The target was a helix-turn-helix transcriptional regulator from Actinomycetes, possibly a single domain of it: MPFPQLTDREREVLDLLAQGLDNASIARRLVLSEKTVRNRVGEVLAKLRARSRAEAVALARDAGLGSGTGTGTAPGRASGPA

The starting antibody Fv, numbered sequentially along its heavy (H:) and light (L:) chains, with target residues left unprefixed, was: VH: QVQLVQSGAEVKKPGSSVKVSCKASGGSSNDLLISWVRQAPGQGLEWMGWIVVIFKVPNYAQKFQGRVIITADESSNTAYMELNSLKSEDTAVYYCAKGQMYFDDYEMTFGEGGLEIWGQGTMVTVSS VL: DIVLTQTPLSLPVSLGDQASISCRSSQSLLGSNGNTYLHWYLQKPGQSPKLLIYKVSNRASGVPDRFSGSGSGTDFTLKISRVEAEDLGVYFCSQNLNFQEITFGAGTKLELK

The two are predicted to dock like this:
């Protein structure tokens, strides 16, 4: 399991970040306030020692997150799609 | 607009511990990235670690790992630095200082600049 | 650790002189995003340090334009075009490229001849 320092809920947030969702979209998906999502994103970044959201997304995608399953191998990453 | 006010001077014996507080006031409480930096008499500056107050996750300088505990209380906008197993060479002024933190719905970044705001310092004297 | 070496350690001046302080880093301070994470502080006698310059050349709020920073990679310079009495004190460079280990130079004391 990548990122063992994260709770399951934090890992779920990281996966949604890696999918490209903004805080409002994450809040809707998880049925949370935007303030709660912002705080969890910040905790995730701090635990990953990431200086920015973009760095955290890159780390997560390299570890196979962002496919919508939140687990497992990241088969054949495409580089560069917006 | 943010001001950092630290707890008062301390005199400690070797082997004891000290806990210094750093209260932020006069501005947004949501962007508090607080570093701790010390300065021994006549010496330079030595970074000890940082914490984001609302996230409560600290980062420690390697030299102080295992001796320093940095914590935060979001409800009072206060960061704390506790230094254990004090020695005479720990005699110093201990500063808290605020770095930059930016976030919105799309972005979040830490430490894109220097330490903009400094507390007044807390003198800690360790003597037998 | 990223080591910052300042020269000179003491810089005697007369008021009105130009002053120049060097900071050399043991490794490049250029980040992957194109920013260079080198900052300058002034500590006046009996005071807390104050930020002067961030990211090489950006003056902090309220800092007079007689202060300028330059450099790239590993070599950085702080210049004061016309030294005034309130500029006396100790100047520190600092890096935060290493997010896990912020470091400072040893300081340069700007003092009257």
């Amino acid at each position: 399991m990548p990122f063992p320092q994260l709770t399951d809920r934090e890992r779920e947030v990281l996966d949604l970040l890696a999918q490209g969702l903004d805080n409002a979209s994450i809040a809707r998906r998880l049925v949370l306030s935007e303030k709660t999502v912002r705080n969890r994103v910040g905790e995730v970044l701090a635990k990953l020692r990431a200086r920015s959201r973009a760095e955290a997304v890159a780390l997560a995608r390299d570890a196979g997150l962002g496919s919508g399953t939140g687990t497992g191998t990241a088969p054949g990453r495409a580089s560069g799609p917006a | 607009q943010v001001q950092l006010v630290q707890s008062g001077a301390e005199v400690k014996k070797p082997g004891s511990s000290v806990k210094v507080s750093c209260k932020a006031s006069g501005g947004s409480s949501n962007d508090l990235l607080i570093s701790w930096v010390r300065q021994a008499p006549g010496q330079g500056l030595e970074w000890m670690g940082w914490i984001v107050v609302i996230f409560k996750v600290p980062n420690y300088a390697q030299k102080f790992q295992g001796r320093v505990i940095i914590t935060a209380d979001e409800s009072s906008n206060t960061a704390y630095m506790e230094l254990n197993s004090l020695k005479s060479e720990d005699t110093a002024v201990y500063y808290c200082a605020k770095g930059q933190m930016y976030f919105d719905d799309y972005e979040m970044t830490f430490g894109e600049g220097g330490l903009e705001i400094w507390g007044q310092g807390t003198m800690v004297t360790v003597s037998s | 650790d990223i080591v910052l070496t300042q020269t000179p350690l003491s810089l005697p001046v007369s008021l009105g002189d130009q002053a120049s302080i060097s900071c050399r880093s043991s490794q490049s301070l250029l980040g992957s995003n194109g920013n260079t994470y080198l900052h300058w502080y002034l500590q006046k006698p009996g005071q807390s340090p104050k930020l002067l310059i961030y990211k090489v050349s950006n003056r902090a709020s309220g800092v007079p334009d007689r202060f300028s920073g330059s450099g790239s990679g590993t070599d950085f310079t702080l210049k004061i075009s016309r030294v005034e009495a309130e500029d006396l004190g100790v100047y520190f460079c600092s890096q935060n490229l290493n997010f896990q280990e912020i470091t400072f130079g040893a300081g340069t004391k700007l003092e009257l001849k």

All structures and effects described here were computed from predicted models of the interface, and none was measured.

## Step 1: H:Phe110 and L:Asn96

Changing H:Phe110 to Val together with L:Asn96 to Asp decreased predicted affinity. In the parent, meaning the best design so far, H:Phe110 in CDR-H3 rested against target Leu45 and shared a backbone-to-backbone hydrogen bond with Arg51. L:Asn96 in CDR-L3 also bonded to Arg51 through its backbone. The variant could not be placed reliably on the target, so its contacts were unknown. Valine may have been too short to reach Leu45, but the two effects could not be separated. Both substitutions were dropped.

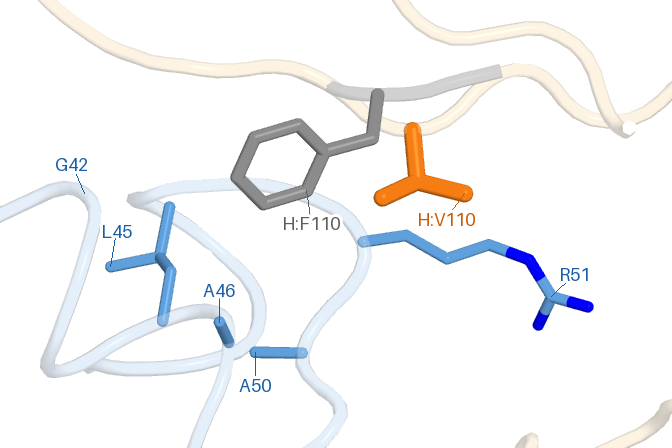
H:Phe110 to Val near target Leu45 and Arg51, with the old side chain gray, the new one orange and target residues blue. The close-ups each come from a single predicted structure, whose polar contacts are dashed; the text counts only contacts that most of the models share.

## Step 2: H:Phe55

H:Phe55 to Thr was predicted to be harmful. This CDR-H2 phenylalanine lay against Asn39 and Gly42 on a target helix, whereas the threonine variant had no dependable binding geometry. Glycine has no side chain and leaves a shallow patch on a helix that a flat ring can cover. A small, polar threonine probably could not do the same. The parent was retained.

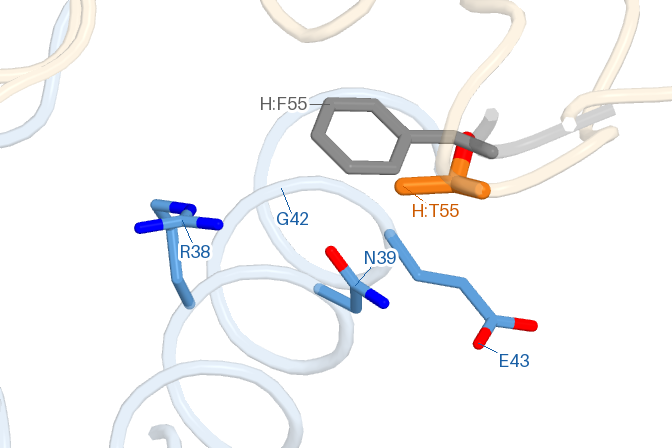
H:Phe55 to Thr beside target Asn39, Gly42 and Glu43.

## Step 3: H:Phe55 and H:Phe110

With H:Phe55 to Arg and H:Phe110 to Trp, the design was expected to be a much weaker binder. The rings that had met Asn39, Gly42 and Leu45 were both replaced, and no trustworthy complex emerged. Arginine brought positive charge toward an arginine-rich surface, and tryptophan may have been too bulky beside Leu45. Either could have been responsible, and neither was kept.

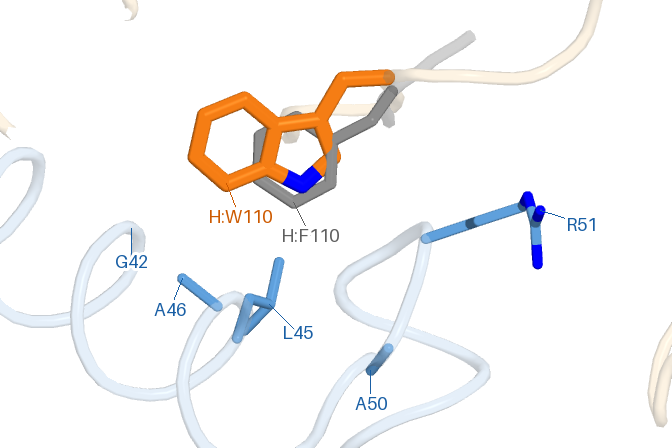
H:Phe110 to Trp near target Leu45, Ala46 and Arg51.

## Step 4: H:Ile54 and H:Met108

Predicted affinity increased when H:Ile54 to Lys was combined with H:Met108 to Tyr. Position 54, in CDR-H2, only grazed Asn39 before and after. In CDR-H3, H:Met108 had nestled against Arg38, Val41, Gly42 and Leu45, with a backbone hydrogen bond to Arg53. The tyrosine made only light contact with roughly the same patch.

Elsewhere, H:Trp50 and H:Asn59 came against Arg49, and H:Asn59 bonded to the backbone of Ala46, while contacts from H:Thr109 to Ser52 and from L:Leu97 and L:Phe99 to Arg51 disappeared. The benefit may have come from this resettling toward CDR-H2, though neither substitution could be credited alone. The double variant became the parent.

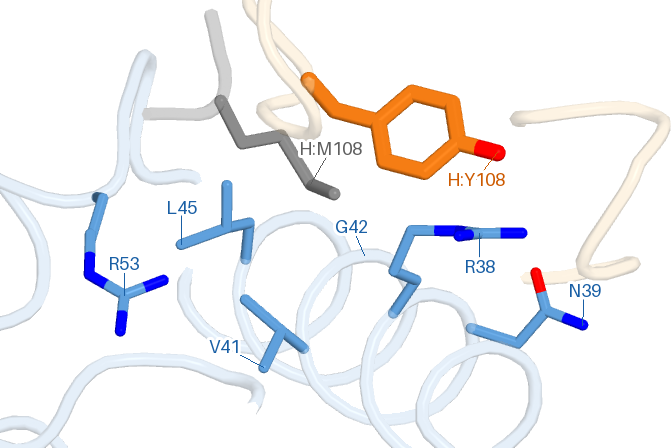
H:Met108 to Tyr among target Arg38, Asn39, Val41, Gly42, Leu45 and Arg53.

## Step 5: H:Gly111 and L:Gln100

The pairing of H:Gly111 to Val with L:Gln100 to His was predicted to be very harmful. Position 111 stayed at the fringe of Arg51, and histidine sat more closely against Arg49 than glutamine had. Hydrogen bonds from H:Asn59 to Ala46 and from L:Tyr37 to Arg51 were lost, but others formed, including one from H:Tyr106 to Asn23. These exchanges did not explain so large a drop. One possibility was that branched valine strained a CDR-H3 conformation that needed glycine's flexibility. The pair was discarded.

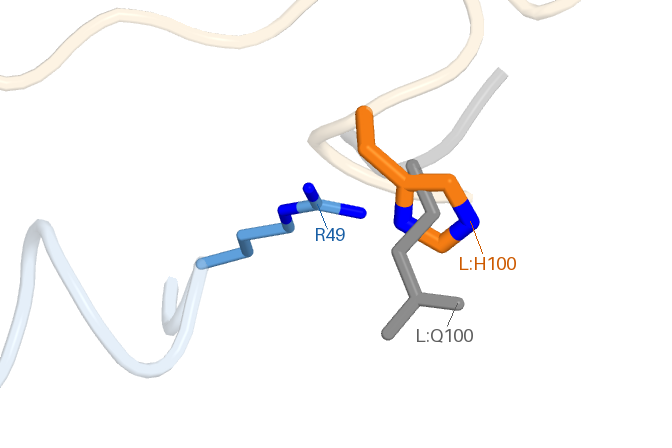
L:Gln100 to His next to target Arg49.

## Step 6: H:Phe55 and H:Phe110

H:Phe55 to Leu plus H:Phe110 to Pro sharply decreased predicted affinity. In this parent, H:Phe55 covered Asn39, Gly42 and Glu43, and H:Phe110 still met Leu45 and Arg51. The variant's position on the target was uncertain. Leucine preserved hydrophobicity but not a flat face. Proline restricts the backbone and lacks an amide hydrogen, so it may have disrupted the backbone pairing with Arg51. The parent stayed unchanged.

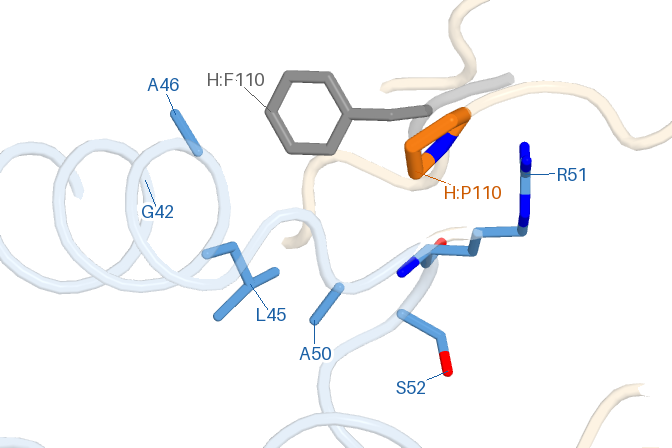
H:Phe110 to Pro near target Leu45, Arg51 and Ser52.

## Step 7: H:Phe55 and L:Leu97

A far weaker binder was expected from H:Phe55 to Gly with L:Leu97 to Glu. Glycine removed the side chain covering Asn39, Gly42 and Glu43, while L:Leu97 in CDR-L3 had only brushed Arg51. Again the complex could not be modelled with confidence. Losing the ring was a plausible cause, given step 2, although the glutamate may have contributed. Neither substitution went forward.

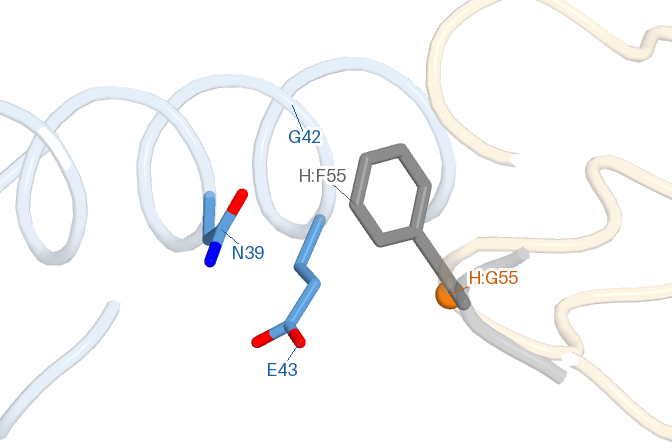
H:Phe55 to Gly beside target Asn39, Gly42 and Glu43.

## Step 8: L:Tyr37

L:Tyr37 to Phe was predicted to be harmless. Removing the hydroxyl from this CDR-L1 residue cost its hydrogen bond to Arg51, but the ring stayed in contact. The salt bridge from H:Glu112 to Arg51 also went, while H:Thr109 returned to Ser52 and L:Phe99 to Arg51. The hydroxyl thus seemed dispensable, but with no clear gain the parent was kept.

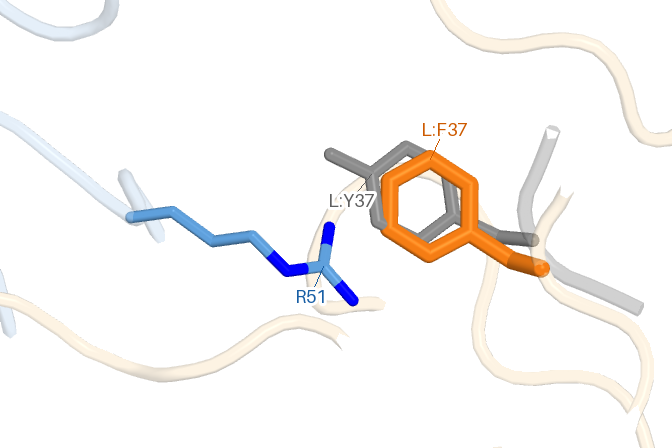
L:Tyr37 to Phe next to target Arg51.

## Step 9: L:Ser32

Predicted affinity was essentially unchanged by L:Ser32 to Gly. The CDR-L1 serine had only skimmed target Glu55, and glycine made no lasting contact, although H:Tyr108 settled against Arg38. Such a peripheral side chain probably had little to lose. The substitution was not adopted.

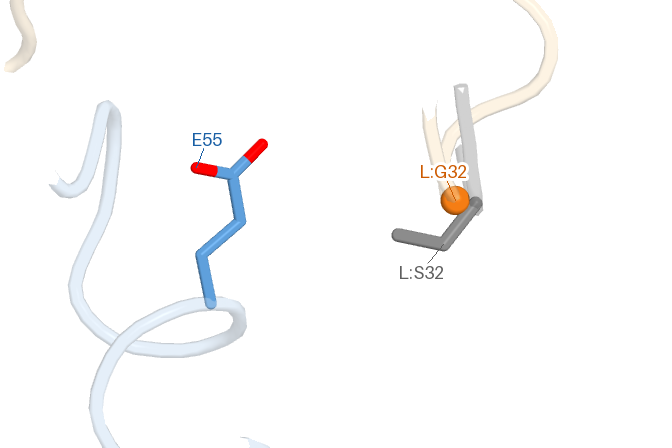
L:Ser32 to Gly near target Glu55.

## Step 10: L:Asn96

L:Asn96 to Glu gave what was expected to be a stronger binder. Asparagine had been only loosely in touch with Arg51 in this parent, whereas glutamate hydrogen-bonded to it through its backbone. H:Tyr108 gained a hydrogen bond to Asn39, H:Thr109 met Ser52 and H:Phe110 reached Ala46. In exchange, H:Glu112 and L:Tyr37 gave up their polar links to Arg51, and H:Asn59 its bond to Ala46.

Negative charge near Arg51 plausibly helped. Aspartate had brought the same charge in step 1, but it is shorter and came with the loss of H:Phe110, so that result did not rule this out. The glutamate was carried forward.

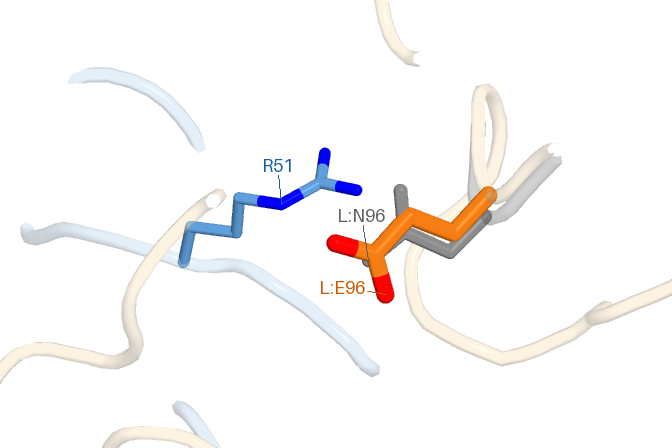
L:Asn96 to Glu next to target Arg51.

## Step 11: H:Phe110

Changing H:Phe110 to Lys was predicted to be severely harmful. The phenylalanine had fitted against Leu45, Ala46 and Arg51 while pairing with the Arg51 backbone, and the lysine variant found no reliable placement. Lysine probably suited the site poorly, putting a charge on a nonpolar patch beside a like-charged arginine. Made alone, this substitution tied the loss to position 110, and the parent kept its phenylalanine.

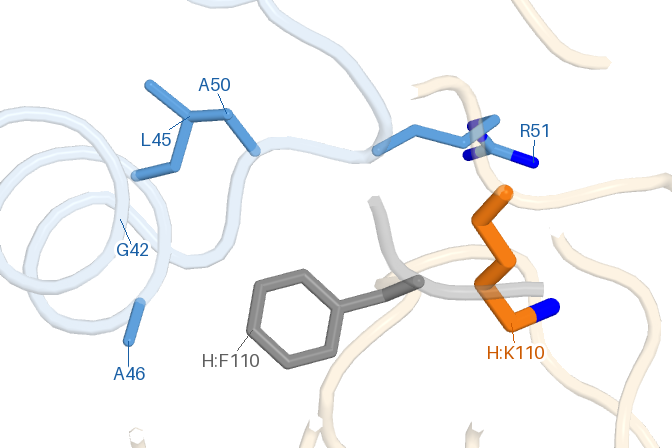
H:Phe110 to Lys near target Leu45, Ala46 and Arg51.

## Step 12: L:Ile102

L:Ile102 to Tyr increased predicted affinity. Neither residue at this CDR-L3 position touched the target consistently, so contacts offered no explanation. An indirect effect on loop shape or on the pairing of the two chains was conceivable. The tyrosine joined the parent.

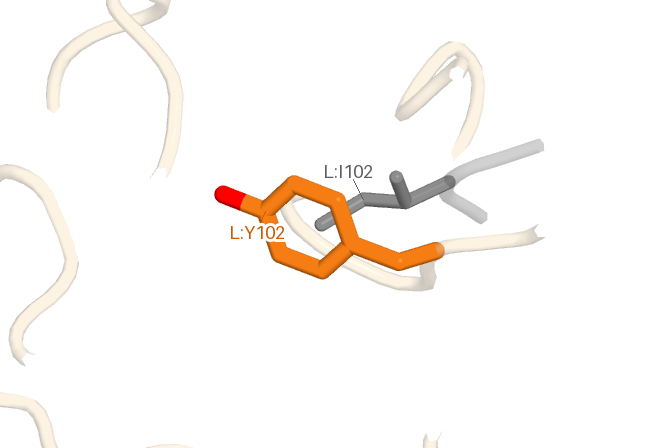
L:Ile102 to Tyr, with no target residue close enough to be drawn.

## Step 13: H:Glu107 and L:Tyr37

Together, H:Glu107 to Asp and L:Tyr37 to Ala were predicted to be helpful. The shorter acid preserved the CDR-H3 salt bridge to Arg53, while alanine gave up the tyrosine's contact with Arg51. The backbone of H:Asp104 bonded to Arg38, and H:Tyr106 formed hydrogen bonds with Asn23. Meanwhile H:Phe103 and H:Tyr106 left Arg38, and H:Thr109 left Ser52. The shorter bridge may have drawn the loop into a better position, but the smaller light-chain residue could also have mattered. Both entered the parent.

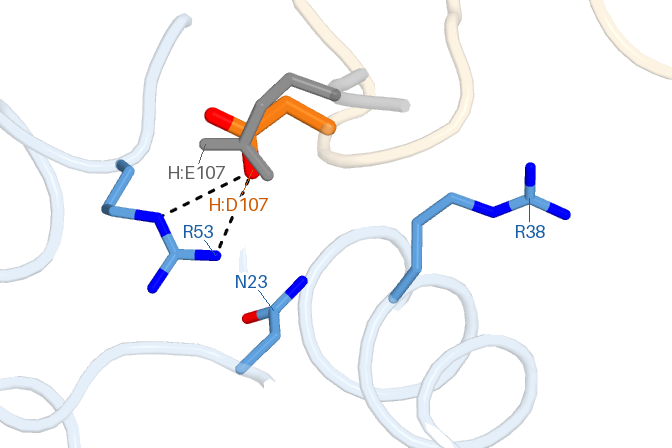
H:Glu107 to Asp with target Asn23, Arg38 and Arg53.

## Step 14: H:Glu112

H:Glu112 to Asp made no appreciable difference to predicted affinity. This CDR-H3 glutamate had regained its salt bridge to Arg51. Aspartate merely lay against the arginine, and H:Thr109 touched Ser52 again. As in step 8, the bridge appeared expendable, perhaps because Arg51 had other partners. The parent was retained.

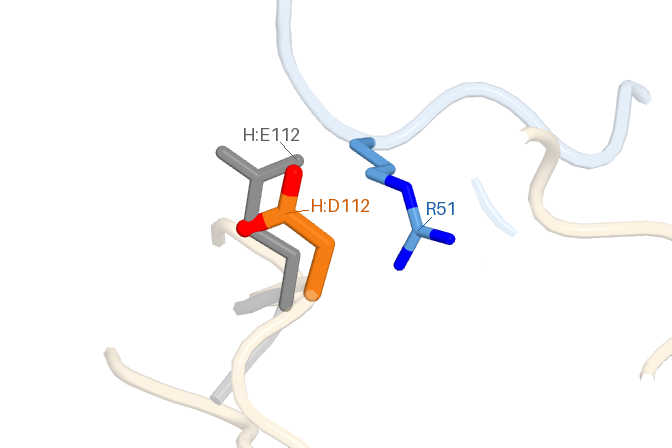
H:Glu112 to Asp next to target Arg51.

## Step 15: L:Phe99

Predicted affinity decreased steeply with L:Phe99 to Ala. The CDR-L3 ring had spanned Arg49, Ala50 and Arg51 in a target loop, while alanine reached only Arg51. The heavy chain was affected too: H:Val52 lost Ala46, and H:Tyr108 lost Arg38 and its bond to Asn39. New contacts from H:Asp107 to Arg53 and H:Tyr108 to the Gly42 backbone evidently did not compensate. The ring probably both covered the loop and steadied the binder's orientation, and it was kept.

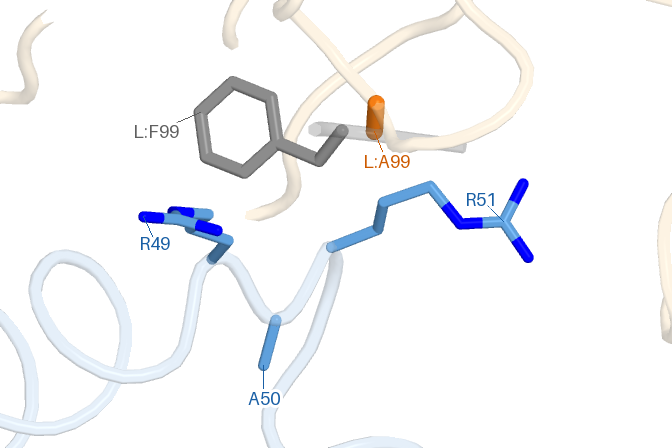
L:Phe99 to Ala beside target Arg49, Ala50 and Arg51.

## The final design and the target's preferences

The best design came from step 13. It carried H:Lys54, H:Asp107, H:Tyr108, L:Ala37, L:Glu96 and L:Tyr102, had a confidently modelled interface, and was expected to be a much stronger binder than the start.

Its sequence was: VH: QVQLVQSGAEVKKPGSSVKVSCKASGGSSNDLLISWVRQAPGQGLEWMGWIVVKFKVPNYAQKFQGRVIITADESSNTAYMELNSLKSEDTAVYYCAKGQMYFDDYDYTFGEGGLEIWGQGTMVTVSS VL: DIVLTQTPLSLPVSLGDQASISCRSSQSLLGSNGNTALHWYLQKPGQSPKLLIYKVSNRASGVPDRFSGSGSGTDFTLKISRVEAEDLGVYFCSQELNFQEYTFGAGTKLELK

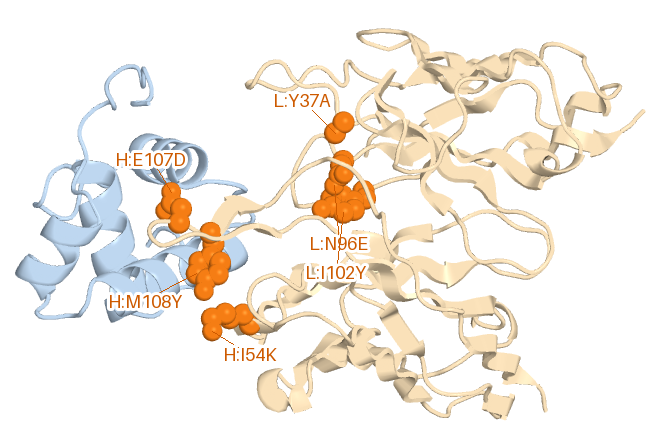
The whole final complex, with the target pale blue, the binder pale orange and side chains that differ from the start as orange spheres.

The predictions favored phenylalanine at three positions: H:55 over Asn39, Gly42 and Glu43, H:110 against Leu45, and L:99 along Arg49 to Arg51. Each had a single substitution that lowered predicted affinity. Tyrosine at H:108 and aspartate at H:107, facing Arg53, were also favored, though only in paired changes. So was tyrosine at L:102, for unclear reasons.

Target Arg51 was the hub, held by the backbones of H:Phe110, H:Gly111 and L:Glu96 to L:Asn98, and by salt bridges from L:Glu96 and H:Glu112. Glutamate was preferred at L:96, while L:32, L:37 and H:112 tolerated the changes tried. The predictions argued against shrinking the three phenylalanines, putting positive charge at H:110, or altering H:Gly111 and L:Gln100 together. Overall, they favored flat aromatic side chains on the target's helix and adjoining loop, with acidic residues near Arg51 and Arg53.